Engineer: The target is a VOC domain-containing protein from Actinomycetes, possibly just one domain of it: MACRISELVVDCADPELLAAFWSEVLGYRELGREDDGSIEIGPPGAGPGGPQPTLVLSPSSDPRAGKLRLHIDVSATDRDQDAELERLLALGARPVDVGQSGAESWHVLADPEGNEFCLLRARVRPL

The starting nanobody, numbered sequentially along its chain, is: QVQLQESGGGLVQPGGSLRLSCAASGTGSDLPIMGWYRQAPGKERELVASIFKVGSTNYAESVEGRFTISRDNVKNTLYLQMNSLKPEDTAMYYCRDLISNSWGQGTQVTVSS

Modelled complex:
């Protein structure tokens, strides 16, 4: 017996910006909106219990303190890591320094609101 | 800092067309994502369309099929082609660089007989 992760909720200042960014990163599409300005994105044709969790960009005025306690790691599906890094930077990601030496196999990045995430070296299959 | 200047607004009859332009100038980000927003009197500002420098686009449901966002990355100019205009499209239209949160001054679009 176990639960499944249905969605990840990200508090943000600008749900439209982050929904656009993460949709391009993940190949996700808008699934719906709420009256509070939240935007849910997910794989095309996704329903509850799909192969990957959806992402909910939820508006919040609360400032973030410190490094994220949870972050998203992504893997390229159709190109090597260097080419995927170039794509993510062109979408508005930025490199960040969280104390890494630079010899690691992953890249630490931030989304347009400064949320840390990693681009891993290994390529995986597309959904 | 990025400076944004809209143009192309005006008065048009229902069913008509307008093309908005937004010239981006100054030093700043690479403009990875830009958008058009609109605000009608007494209403909240809403996204109309957005476009990545790499070409991907997104549209509000209310304008999909009628409006087309595009950009010229050489001239750093953002466009909005508005066809089949309706009275409910009447609003002040704003250009935005979503990364820097820079806004233009706006251009008025009025659709009435």
């Amino acid at each position: 017996m176990a639960c499944r992760i249905s969605e990840l909720v990200v508090d943000c200042a600008d749900p439209e910006l982050l929904a656009a960014f993460w949709s391009e990163v993940l190949g996700y599409r808008e699934l719906g909106r709420e009256d509070d300005g939240s935007i849910e994105i997910g794989p095309p044709g996704a329903g509850p219990g799909g192969p990957q969790p959806t992402l909910v960009l939820s508006p919040s005025s609360d400032p973030r303190a410190g490094k994220l306690r949870l972050h998203i790691d992504v893997s390229a599906t159709d190109r090597d890591q260097d080419a995927e890094l170039e794509r993510l930077l062109a979408l508005g990601a930025r490199p960040v320094d969280v104390g890494q030496s630079g010899a690691e196999s992953w890249h630490v990045l931030a989304d347009p609101e400064g949320n840390e995430f990693c681009l891993l070296r290994a390529r995986v299959r597309p959904l | 800092q990025v400076q944004l200047q809209e143009s192309g607004g005006g008065l048009v009859q229902p069913g008509g067309s307008l093309r908005l332009s937004c010239a981006a100038s100054g030093t700043g980000s690479d403009l990875p994502i830009m958008g058009w927003y609109r605000q009608a009197p007494g209403k909240e500002r809403e996204l109309v369309a957005s476009i990545f420098k790499v070409g991907s686009t997104n549209y509000a449901e209310s304008v999909e099929g009628r409006f087309t966002i595009s950009r010229d990355n050489v001239k750093n100019t953002l466009y909005l082609q508005m066809n089949s205009l309706k009275p409910e499209d009447t609003a002040m239209y704003y250009c935005r660089d979503l990364i820097s949160n820079s806004w233009g001054q706006g251009t008025q679009v009025t659709v009435s007989s």

Analyst: All structures and effects here are computed predictions of the binding interface, not measurements.

Engineer: What does V54P, in the nanobody's CDR2, do?

Analyst: It is predicted to strengthen binding. Val54 only grazes the target's helical residues Ala90 and Leu91, whereas proline rests against both, perhaps because its ring suits this shallow nonpolar surface and stiffens the loop. The binder's Phe52 also reaches target Phe21, although framework Tyr37 loses its hydrogen bond to target Glu16. This variant becomes the baseline.

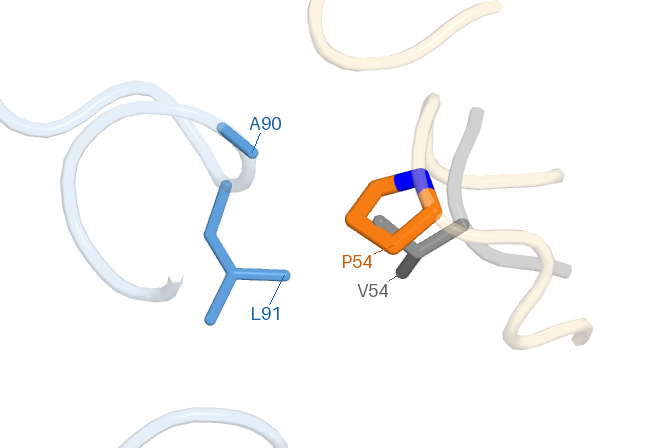
V54P beside target Ala90 and Leu91, with the old side chain gray, the new one orange and target residues blue. Throughout, dashed lines are the polar contacts of just the one model drawn; the discussion ignores those that don't recur across predictions.

Engineer: What about F52L with K53Y, both in CDR2?

Analyst: The pair is predicted to weaken binding greatly, and no reliable bound arrangement emerges. In the baseline, Phe52 lies against target Ala20, Phe21, Glu24 and Leu91, while Lys53 just brushes Ala90. Losing the broad aromatic ring is a plausible cause, but this variant cannot separate the two substitutions.

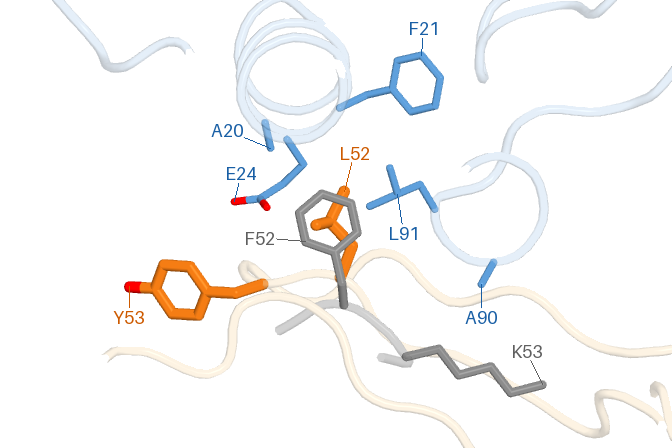
F52L and K53Y with target Ala20, Phe21, Glu24, Ala90 and Leu91.

Engineer: Suppose P32Q in CDR1 is combined with P54M.

Analyst: Binding is predicted to weaken sharply. The binder's two prolines cover neighboring spots on the target, Pro32 at Gly92 and Pro54 at Ala90 and Leu91. Both replacements are longer and more flexible, which may loosen the loops, but the complex is too uncertain to show which matters.

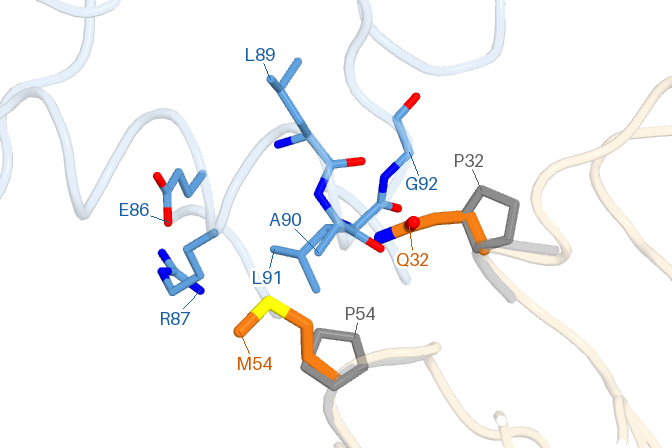
P32Q and P54M laid onto the baseline pose, near target Leu89, Ala90, Leu91 and Gly92.

Engineer: How does S56T in CDR2 fare alongside I99F in CDR3?

Analyst: They are predicted to weaken binding severely, leaving the nanobody without a dependable placement. Ser56 normally hydrogen-bonds to target Glu24, and Ile99 sits against Pro112 in a target loop. Threonine keeps the hydroxyl but adds a branch, and phenylalanine is bulkier than isoleucine, so crowding at either site is possible.

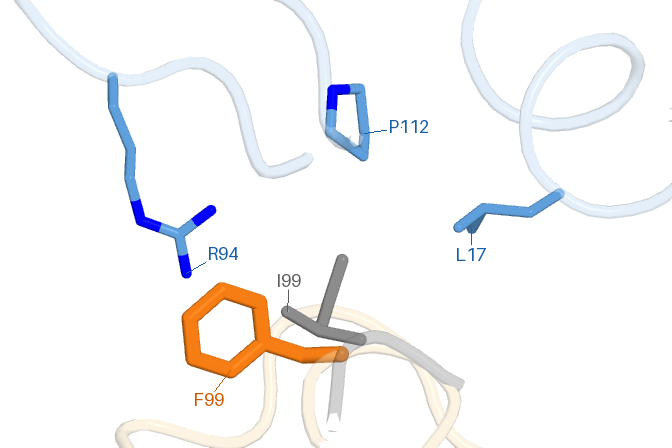
I99F laid onto the baseline pose, near target Leu17, Arg94 and Pro112.

Engineer: And P32I alone?

Analyst: On this baseline it is predicted to weaken binding by a wide margin. Pro32 lies against target Gly92, and with isoleucine there is no trustworthy complex to inspect. Both side chains are nonpolar, so a change in CDR1 shape is conceivable, but the contacts do not explain the result.

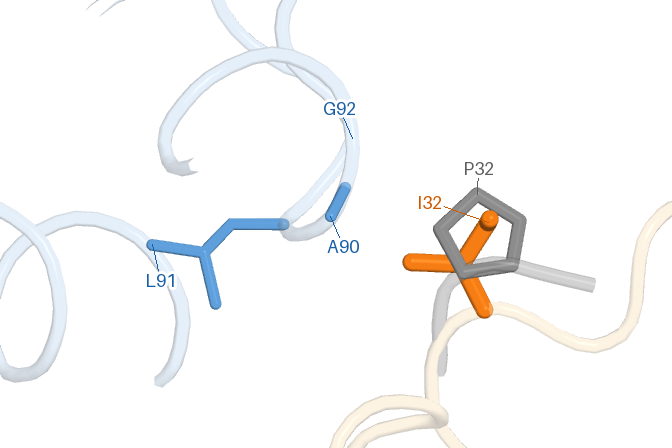
P32I beside target Ala90, Leu91 and Gly92.

Engineer: What happens with F52L by itself?

Analyst: That substitution is predicted to weaken binding drastically, and the docking becomes uncertain. Phe52 spans two helical stretches of the target, with Ala20, Phe21 and Glu24 on one side and Leu91 on the other. Leucine is also hydrophobic, so the likely shortfall is in reach and flat surface. It could account for the earlier result with K53Y.

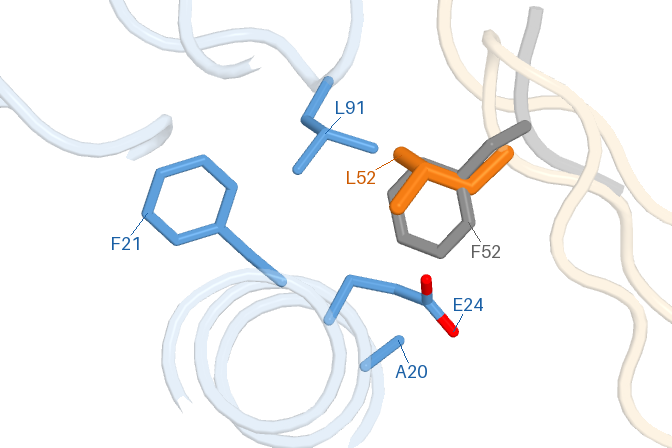
F52L laid onto the baseline pose, among target Ala20, Phe21, Glu24 and Leu91.

Engineer: How about S56L?

Analyst: It is predicted to weaken binding heavily, with no clear bound position. Leucine removes the serine's hydrogen bond to target Glu24 and puts a bulky nonpolar group beside that carboxylate. Either the lost bond or the added bulk could be responsible.

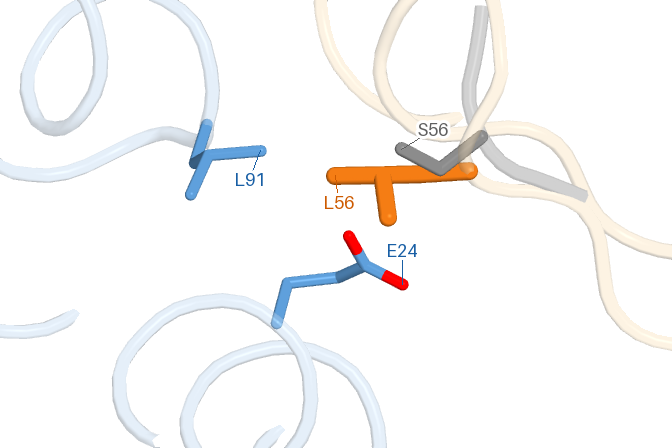
S56L laid onto the baseline pose, near target Glu24 and Leu91.

Engineer: What does P54N do?

Analyst: The variant is predicted to bind far more weakly, and it lacks a credible docked structure. Asparagine replaces the ring that covers target Ala90 and Leu91 with a polar amide. That probably makes a poor partner for two hydrocarbon side chains, and it also frees the loop backbone.

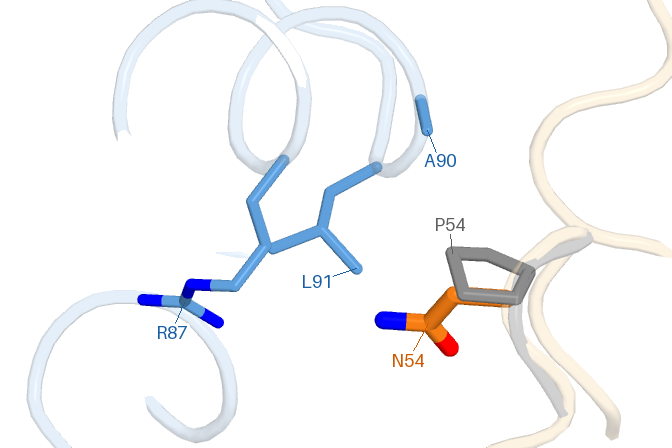
P54N laid onto the baseline pose, near target Arg87, Ala90 and Leu91.

Engineer: Take F52G together with S56V.

Analyst: These are predicted to weaken binding greatly, and the complex cannot be placed reliably. Glycine removes the whole side chain that covers target Ala20, Phe21, Glu24 and Leu91, and valine cannot hydrogen-bond to Glu24 as serine does. Since even leucine is a poor substitute at 52, glycine may be enough to explain this. Valine's share is unknown.

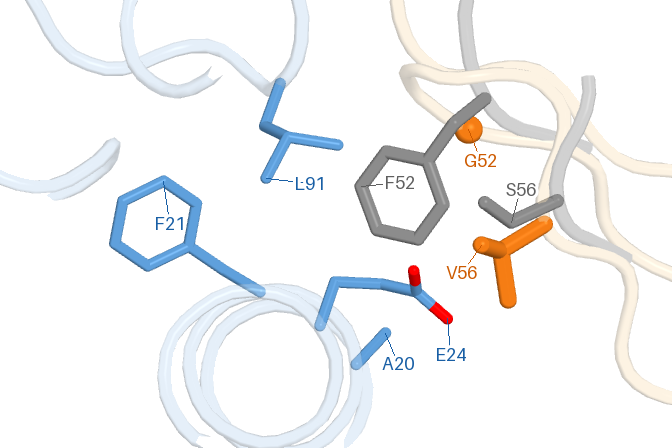
F52G and S56V laid onto the baseline pose, with target Ala20, Phe21, Glu24 and Leu91.

Engineer: What about N58R, further along CDR2?

Analyst: Arginine there is predicted to strengthen binding. Asn58 has no lasting contact with the target, but the longer, positive side chain forms a salt bridge with Glu24, a natural match for this acidic face. The binder's Tyr37 also recovers its hydrogen bond to target Glu16. N58R joins V54P in the baseline.

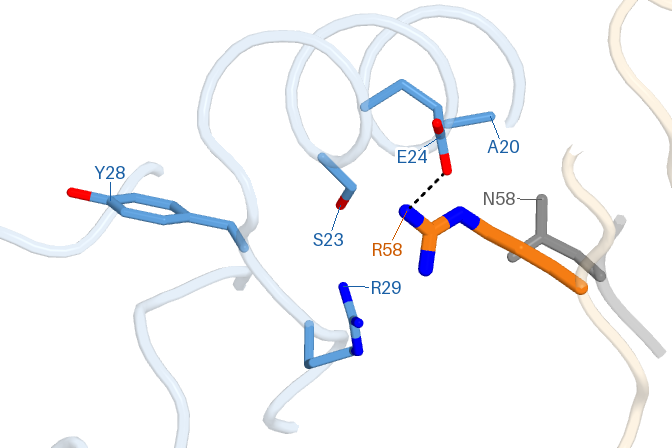
N58R near target Ala20, Ser23, Glu24, Tyr28 and Arg29.

Engineer: With that in place, what does S56E do?

Analyst: A large loss follows: it is predicted to weaken binding and yields no well-defined complex. The serine that hydrogen-bonds to target Glu24 gives way to a larger, negative side chain. Repulsion between the two carboxylates is the likely reason.

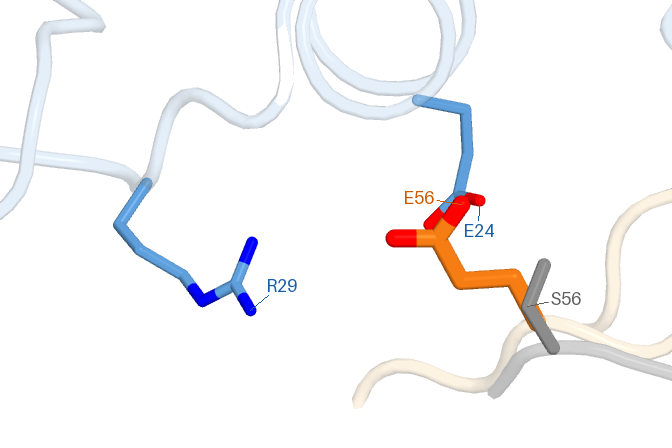
S56E laid onto the baseline pose, near target Glu24 and Arg29.

Engineer: And F52L paired with K53N?

Analyst: This combination is predicted to weaken binding markedly, and the nanobody's position is unresolved. It gives up the ring that bridges target Phe21 and Leu91, along with the lysine that skims Ala90. Leucine at 52 thus fares badly even with Arg58 present, and its effect may hide whatever K53N does.

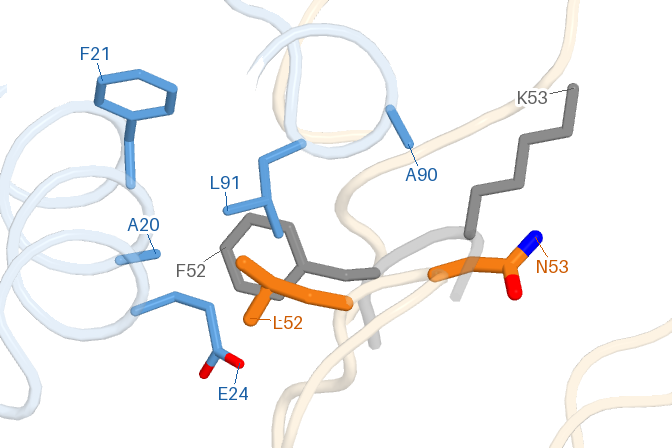
F52L and K53N with target Ala20, Phe21, Glu24, Ala90 and Leu91.

Engineer: What comes of P32A with F52Y?

Analyst: Together they are predicted to weaken binding steeply, with no convincing bound structure. Tyrosine keeps the ring at 52 but adds a hydroxyl that may not fit among target Ala20, Phe21, Glu24 and Leu91. Alanine offers Gly92 less surface than proline does. Neither is isolated, so tyrosine alone remains an open question.

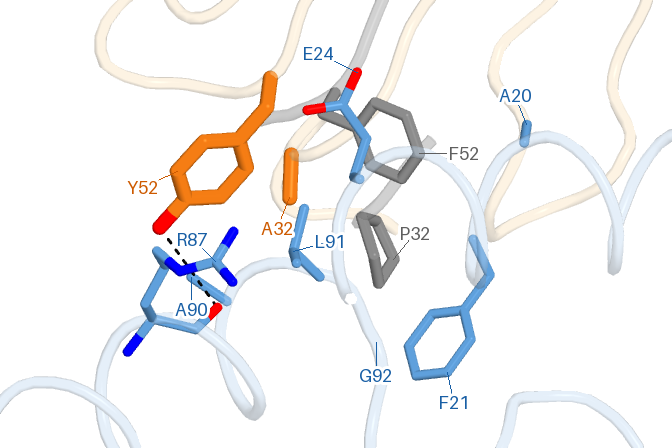
F52Y and P32A near target Ala20, Phe21, Glu24, Leu91 and Gly92.

Engineer: Over in CDR3, what does L98G do?

Analyst: Glycine is predicted to weaken binding dramatically. Leu98 lies against Leu17 on a target helix, and without it the binding mode is uncertain. Removing the side chain presumably leaves that hydrophobic spot uncovered and may also make CDR3 floppier.

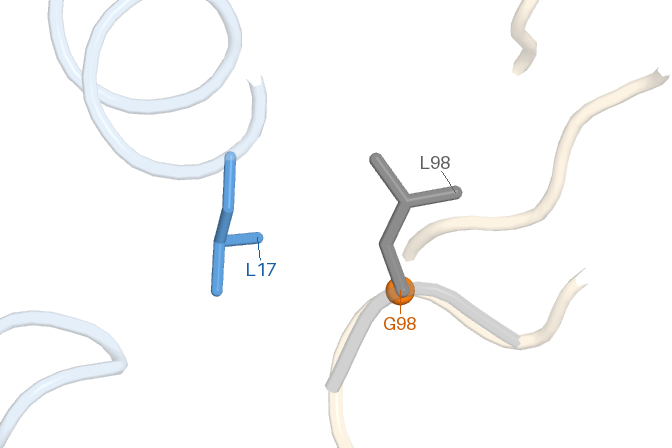
L98G laid onto the baseline pose, beside target Leu17.

Engineer: And L98M at the same position?

Analyst: Methionine is predicted to strengthen binding. It keeps the contact with target Leu17 and extends to Glu16, probably because an unbranched, flexible chain can follow the helix further. Framework Leu47 also settles against Glu16, while Tyr37 loses its hydrogen bond there. The baseline now includes L98M.

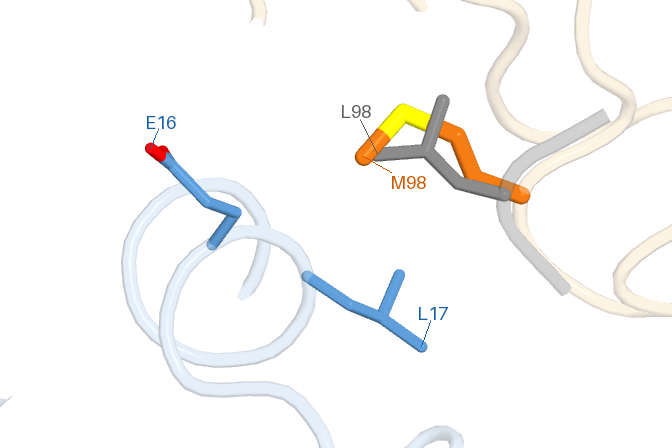
L98M against target Glu16 and Leu17.

Engineer: How do K53G and R58V do together?

Analyst: They are predicted to weaken binding greatly, leaving no dependable complex. In the current baseline, Arg58 lies along target Ala20 and forms a salt bridge with Glu30 on a strand, despite the like charge of nearby Arg33. Valine has neither that reach nor that charge. Glycine at 53 gives up only a faint touch on Ala90 but could loosen CDR2, so either may contribute.

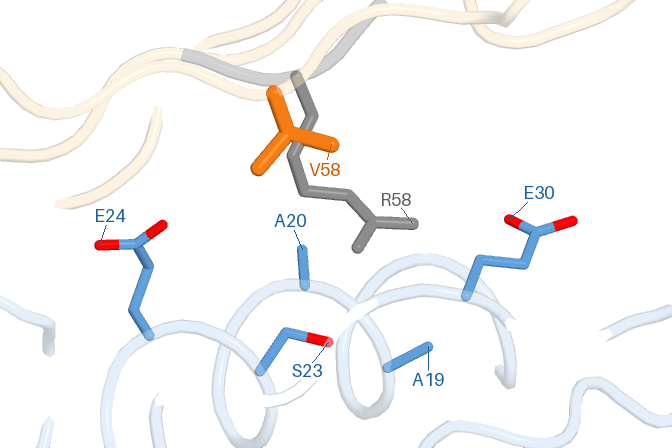
R58V near target Ala19, Ala20, Ser23, Glu24 and Glu30.

Engineer: What about P54T in CDR2 with S100R in CDR3?

Analyst: The pair is predicted to strengthen binding, though the contacts do little to explain why. Pro54 rests on target Ala90, whereas threonine only skims Ala90 and Leu91. Neither serine nor arginine at 100 touches the target consistently. The binder's Ser56 does gain packing against Glu24, and extra positive charge might suit this acidic target, but neither substitution can take the credit alone. Both enter the baseline.

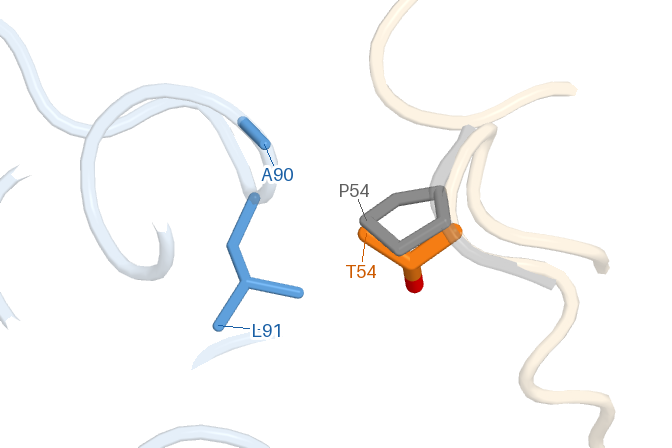
P54T beside target Ala90 and Leu91.

Engineer: What does S56R do from there?

Analyst: It is predicted to weaken binding. Ser56 both hydrogen-bonds to target Glu24 and lies against it, and arginine keeps the packing while forming a salt bridge instead. That looks attractive, so the contacts alone do not account for the loss. The cost of accommodating a long side chain may outweigh the charge pairing. The baseline keeps serine.

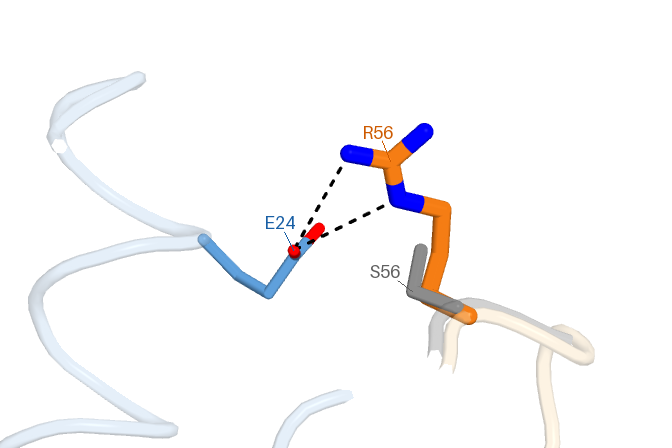
S56R beside target Glu24.

Engineer: And P32I combined with S56A?

Analyst: This variant is predicted to strengthen binding and becomes the baseline. Ile32 keeps proline's contact with target Gly92 and adds Leu91, while Ala56 stays against Glu24 without the hydrogen bond. Elsewhere, the binder's Ile33 meets target Leu17, Met98 renews its contact with Glu16, and Arg58 gains a salt bridge to Glu16 while losing a hydrogen bond to Ser23.

P32I alone was strongly unfavorable on an earlier baseline, so its effect seems to depend on Ala56, the intervening substitutions or both. Alanine's acceptance suggests that small size matters more at 56 than the hydroxyl does.

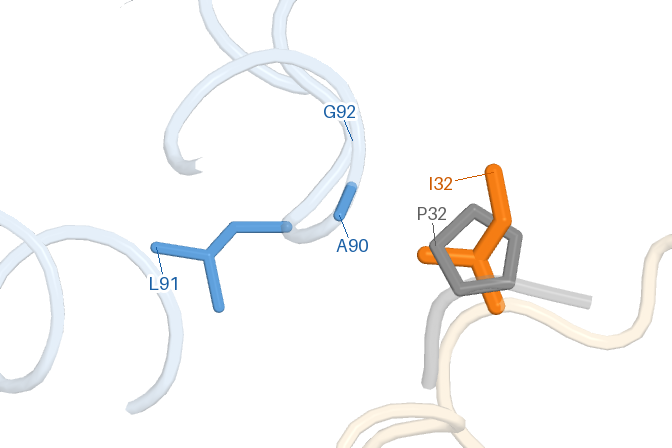
P32I beside target Ala90, Leu91 and Gly92.

Engineer: Which design comes out best overall?

Analyst: That one, which differs from the start by P32I, V54T, S56A, N58R, L98M and S100R. It is predicted to bind far more strongly, with a confidently modelled interface. Its sequence is: QVQLQESGGGLVQPGGSLRLSCAASGTGSDLIIMGWYRQAPGKERELVASIFKTGATRYAESVEGRFTISRDNVKNTLYLQMNSLKPEDTAMYYCRDMIRNSWGQGTQVTVSS

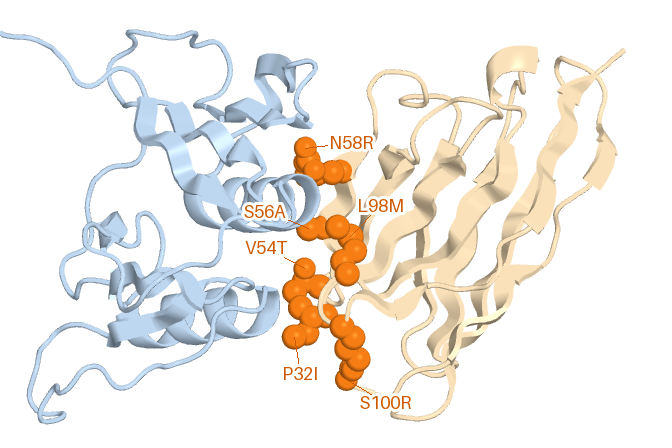
The whole final complex, with the target pale blue, the binder pale orange and the side chains that differ from the start as orange spheres.

Engineer: So what does this target want from a binder?

Analyst: The predictions favor nonpolar cover over its helices, with positive charges reaching the acidic residues around them. Phenylalanine at binder position 52 is central, lying across target Ala20, Glu24 and Leu91. Position 98 needs a substantial hydrophobic side chain against Leu17, with methionine preferred to leucine. In the final design, Ile32 covers Leu91 and Gly92, Ile33 adds to the cover on Leu17, Leu47 meets Glu16, and Ile99 meets Pro112.

For charge, they favor arginine at 58, which ends up paired with target Glu16 and Glu30. Arg96 pairs with Asp14, although it is never varied. Position 56 does best with a small residue, serine or alanine, beside Glu24. Position 54 accommodates compact side chains near Ala90 and Leu91: proline improves on valine, and threonine is accepted alongside Arg100.

They disfavor shrinking Phe52, stripping the side chain from 98, asparagine at 54, and large residues at 56, whether greasy, acidic or basic. A new salt bridge does not guarantee a predicted gain, and a substitution such as P32I can be unfavorable in one setting yet belong to the best design in another.